Side chain choices for a minibinder against a YCII-related protein

The surface this binder covers is made of two helical stretches and their neighboring loops, on a YCII-related domain-containing protein from Rhodobacterales. The binder, an 87-residue miniprotein, lays its first and third helices across that patch.

Target sequence: MPVANVVMFEFETSADLENWAEWYKRDGPFPNNEISLFVKTGETSAFGIASYPTEEDRVSGGKLRDALVKGDVPFKIKEIIPFGGPVLVEFIDGVLFPKRVK

Starting binder: SIEERAIIGLRYVILDLVRALYERNKAVKRGEITAEQAVREFEEVIAGLRRRLEELVKYVPPGTAERFRESFNDIAELGLDILRRAS

Every structure and every shift in binding here comes from computation, not measurement. Each variant makes one change to the parent, the best design so far.

Binder N25, on helix 1, hydrogen bonds to N32 in a target loop. When N25M is modeled, the complex is destabilized. The variant has no reliable bound position, so its contacts are unknown, though methionine would be a poor partner for that hydrogen bond.

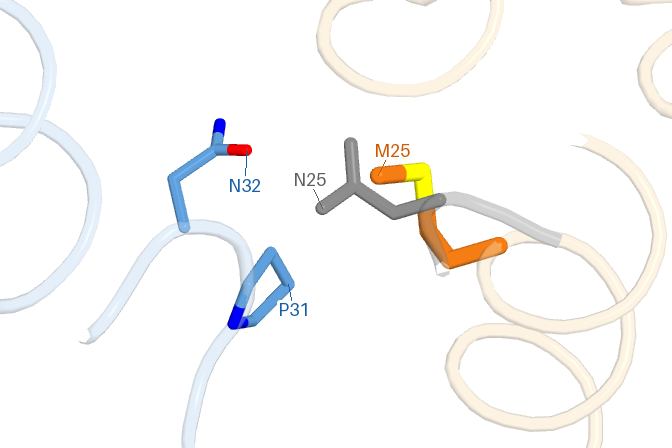
N25M beside target P31 and N32, with the old side chain in gray, the new one in orange and target residues in blue. These views use one predicted model apiece and draw its polar contacts as dashes; some don't hold up in repeat predictions, and the text doesn't count them.

N25Y replaces the same partner of target N32 with a ring bearing a hydroxyl. It would seem that this leaves predicted affinity lower. Placement is again uncertain, and tyrosine may be too large to stand in for asparagine.

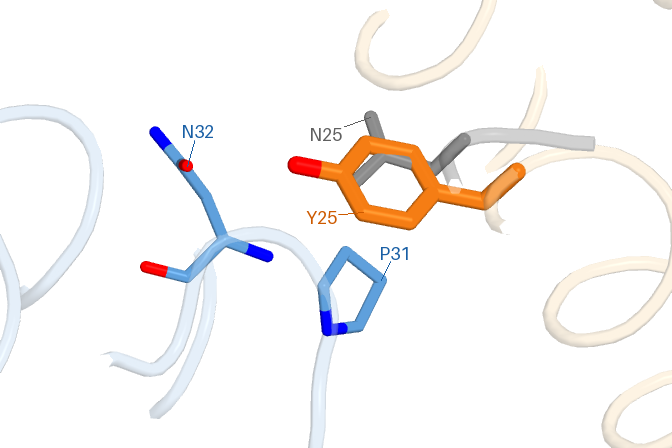
N25Y with target P31 and N32.

On helix 3, binder F68 rests against target G71 and D72. When it comes to F68Y, modeled binding stays about where it was. The added hydroxyl hydrogen bonds to the backbone of both, perhaps only repaying the cost of leaving water. The parent keeps phenylalanine.

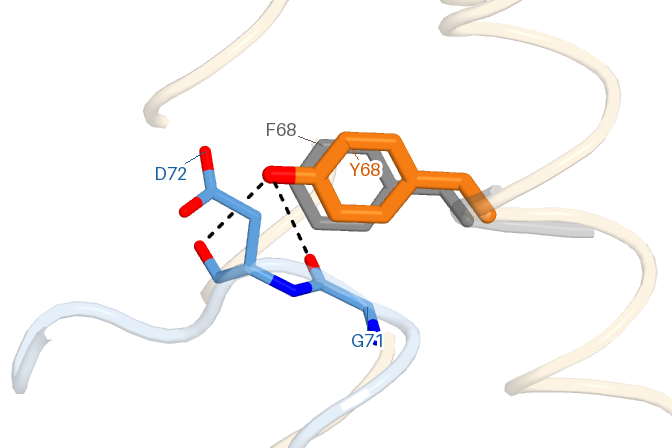
F68Y with target G71 and D72.

Binder R67, also on helix 3, only grazes target K70 and G71. For the R67K variant, predicted affinity holds steady. Lysine offers the same charge and equally faint contact, which probably explains the tie, and arginine stays.

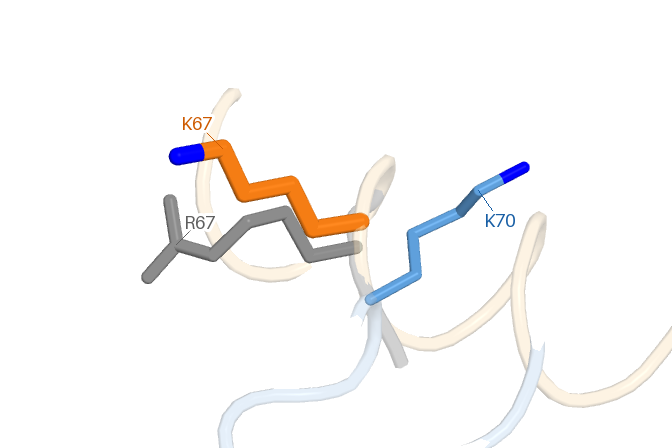
R67K beside target K70.

D74T alters a helix 3 aspartate that forms a salt bridge with target K70. The computed result is weaker binding. No dependable arrangement emerges, but losing the negative charge opposite that lysine is a likely cause.

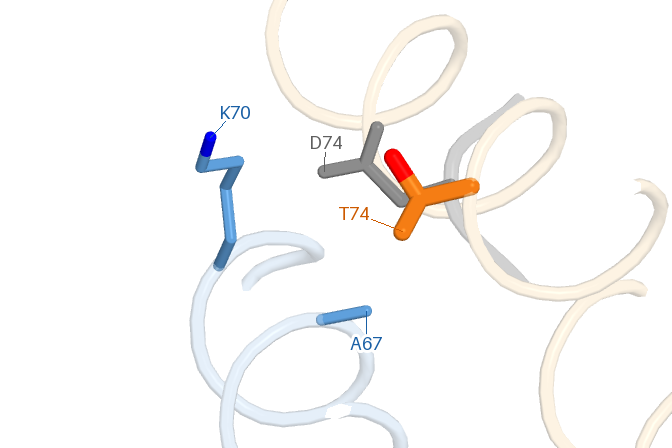
D74T with target A67 and K70.

Next door, binder I75 sits against target L64 and A67. Modeling I75M destabilizes the complex and leaves the binder's position uncertain. This helical surface may suit a compact, branched side chain better than a long, flexible one.

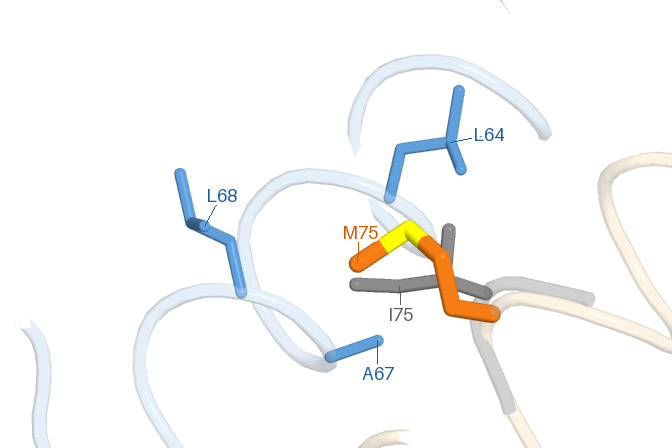
I75M with target L64, A67 and L68.

Back on helix 1, binder Y22 lies over the target loop at G28 and P29. It would seem that Y22K leaves predicted affinity far higher. Lysine contacts target D27 and G28 and hydrogen bonds to their backbone. Carbonyl oxygens at the end of a helix often welcome a positive charge, a plausible reason for the gain. Elsewhere, binder D81 no longer sits close to the like-charged target E56. This variant becomes the parent.

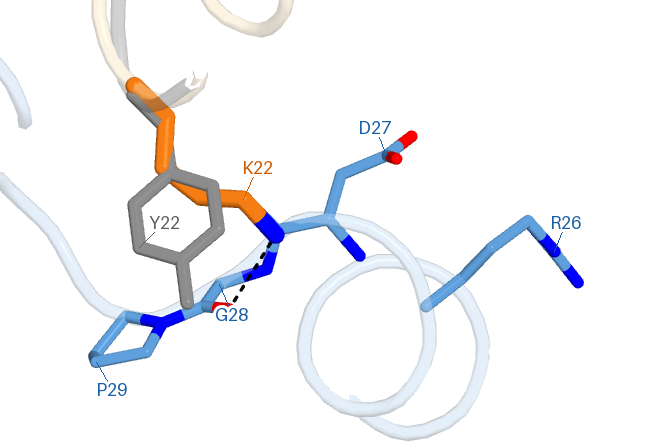
Y22K with target R26, D27, G28 and P29.

D74E lengthens the binder acid paired with target K70. Here, computed binding stays roughly where it was. Glutamate keeps the salt bridge and adds packing against target A67 and K70. Together with D74T, this suggests that charge matters more than length. The parent retains aspartate.

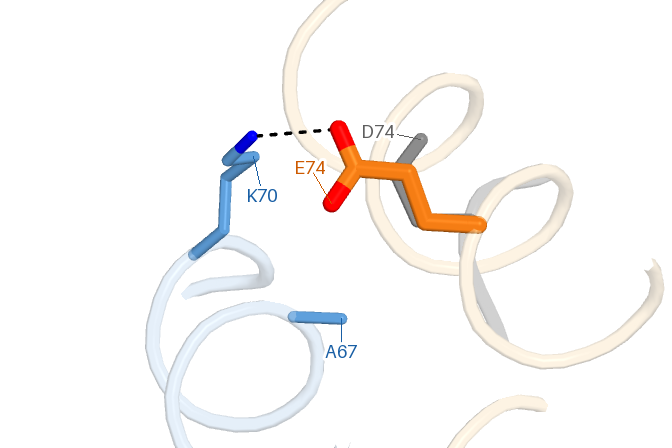
D74E with target A67 and K70.

In this parent, binder N25 touches target P31 as well as bonding to N32. For the N25Q variant, predicted affinity declines. Glutamine keeps both contacts, but binder K22 trades its hold on target D27 for a backbone bond to P29. The extra carbon may disturb how helix 1 meets the loop.

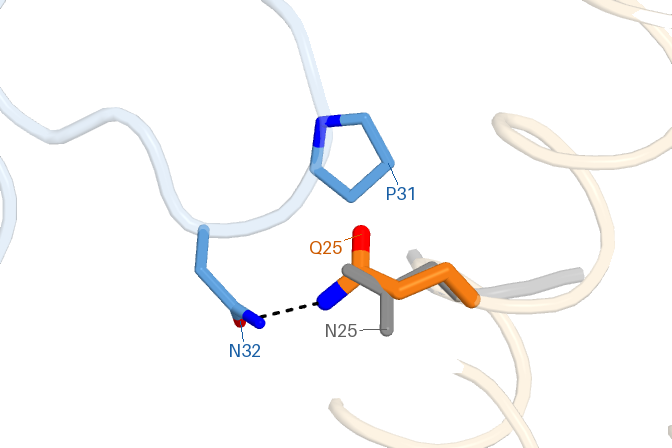
N25Q with target P31 and N32.

F68I puts a smaller, branched side chain in place of the binder ring, which now leans on target G71. The calculation gives tighter binding. Isoleucine meets target V73, and this nonpolar pairing seems to outweigh the loss of a salt bridge between binder R11 and target D72. F68I is carried forward.

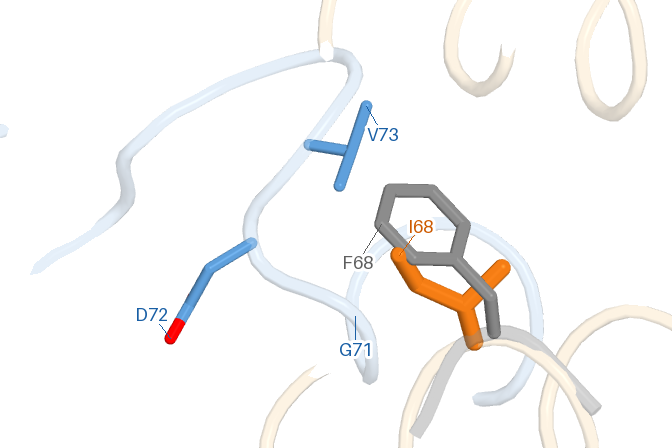
F68I with target G71, D72 and V73.

Binder I14, on helix 1, touches target P74. When I14W is modeled, the complex is severely destabilized. Tryptophan reaches target L68 and V73 instead. Those partners are hydrophobic too, so the trouble is probably the ring's bulk.

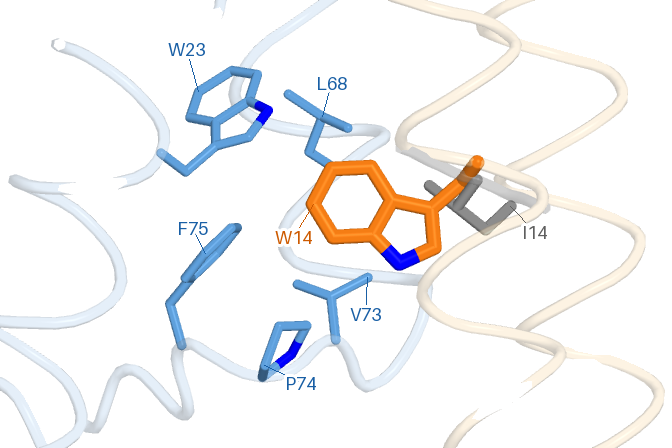
I14W with target W23, L68, V73, P74 and F75.

Further along helix 1, binder L21 nestles against target P31 and L64. L21D appears to leave computed affinity lower. Aspartate hardly reaches either residue, and binder N25 loses its bond to target N32. A short, charged side chain is presumably a poor cover for this oily spot.

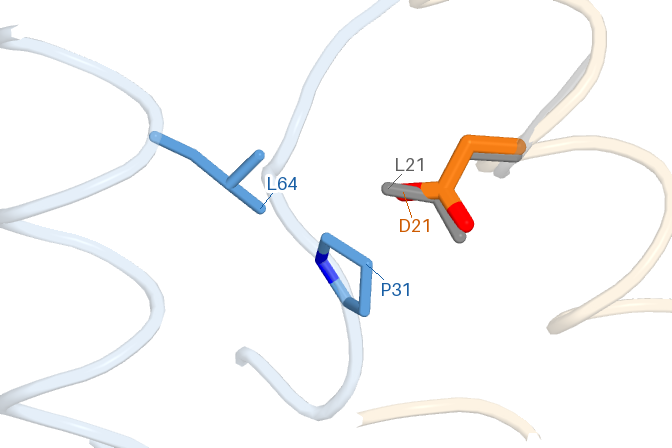
L21D with target P31 and L64.

Binder R11, on the same helix, lies against target V73 and P74 and hydrogen bonds to the V73 backbone. With R11Y, predicted binding gets worse. Tyrosine preserves the packing but not the bond, and its rigid ring may adapt less readily to the loop.

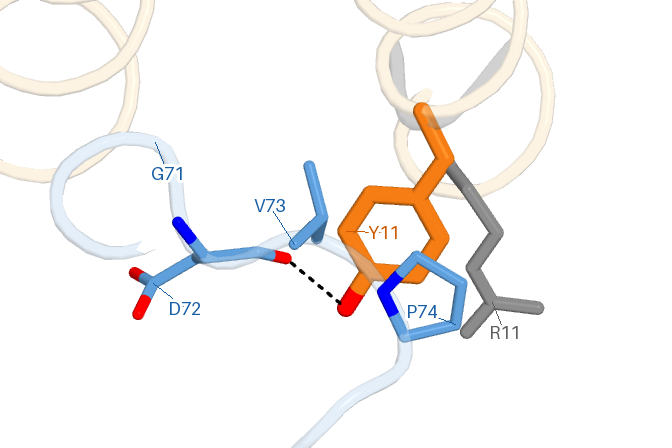
R11Y with target G71, D72, V73 and P74.

On helix 3, binder L78 contacts target K63 and L64. For the L78V variant, modeled affinity improves. Valine keeps both partners and adds target S60, suggesting that a shorter side chain lets the helices fit more snugly. The gain comes although binder K22 packs less against target D27 and binder R85 loses its salt bridge to target E56. This is the new parent.

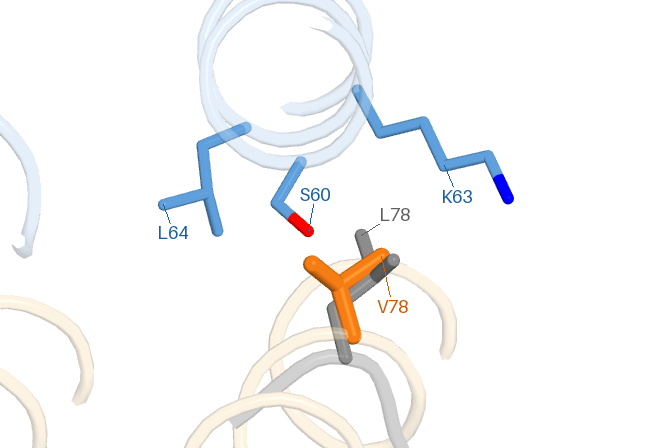
L78V with target S60, K63 and L64.

K29S shortens a helix 1 lysine that just brushes target N32. Computed binding is essentially unaltered. Serine makes no lasting contact, so the position probably contributes little, and the change is not kept.

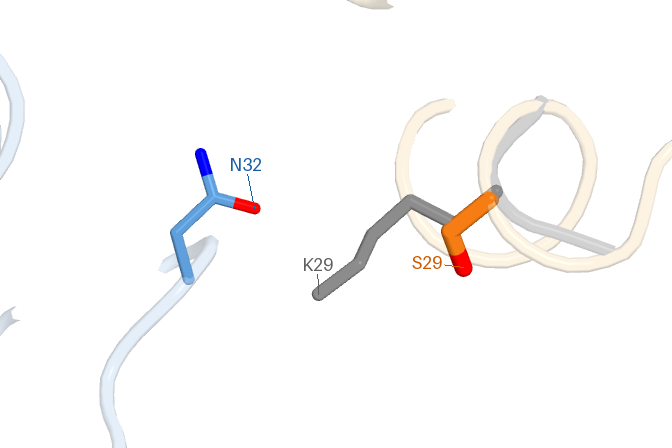
K29S beside target N32.

Binder S71, on helix 3, hydrogen bonds to the backbone of target A67. When S71E is modeled, the complex loses stability. Glutamate still touches A67 but cannot donate that bond. Helix 1 contacts also rearrange, with binder I7 leaving target V73 and binder L15 leaving target F75. Both the missing donor and the added size may contribute.

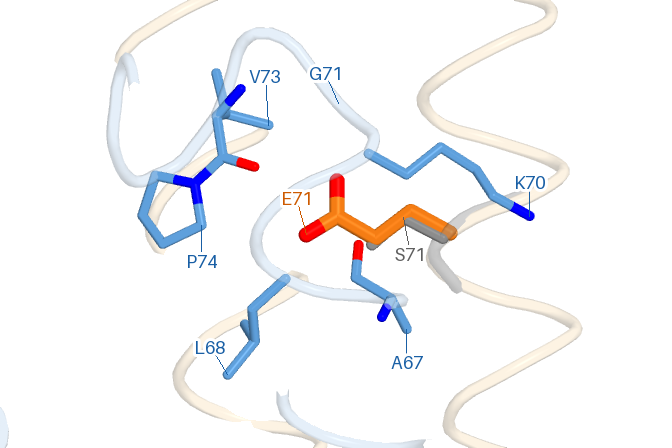
S71E with target A67, L68, K70, G71, V73 and P74.

V78N makes a polar residue of the binder valine that rests on target S60, K63 and L64. It would seem to leave predicted affinity lower. Asparagine keeps those contacts and even bonds to the S60 backbone, but that likely fails to repay the cost of stripping water from its amide.

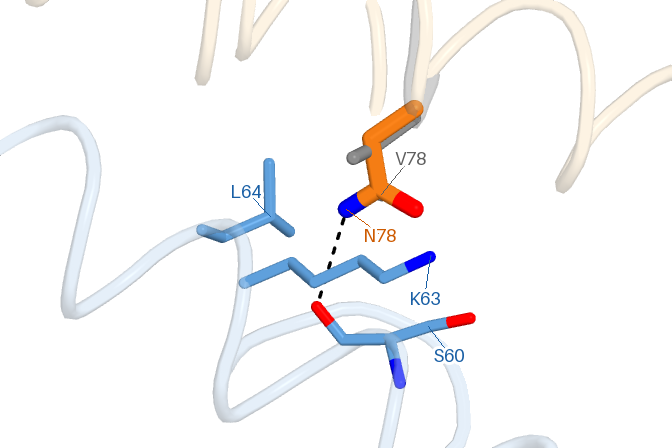
V78N with target S60, K63 and L64.

The best design overall carries Y22K, F68I and L78V. It is predicted to bind far better than the start, with a confidently modeled interface.

Final binder: SIEERAIIGLRYVILDLVRALKERNKAVKRGEITAEQAVREFEEVIAGLRRRLEELVKYVPPGTAERIRESFNDIAEVGLDILRRAS

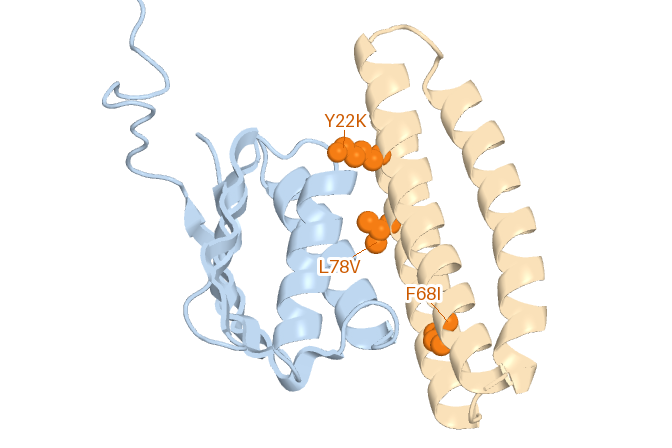
The final complex, with the target in pale blue, the binder in pale orange and the side chains changed by Y22K, F68I and L78V as orange spheres.

Against this target, the predictions favor modestly sized hydrophobic side chains. On the binder, that means I14 and I68 at the target's V73 and P74 loop, L21 against target P31 and L64, and I75 and V78 along the target helix from S60 to A67.

Around these, they favor well-matched polar groups on the binder: lysine at 22 for the backbone of target D27 and G28, asparagine at 25 for target N32, serine at 71 for the target's A67 backbone, and either acid at 74 for target K70. Arginine is preferred to tyrosine at 11. Binder L15, R19, I82 and R85 also hold the modeled interface, though no variant tests them.

The changes to avoid, by these predictions, are extra bulk or length at binder positions 14, 25, 71 and 75, a polar side chain at 21 or 78, and loss of the charge at 74.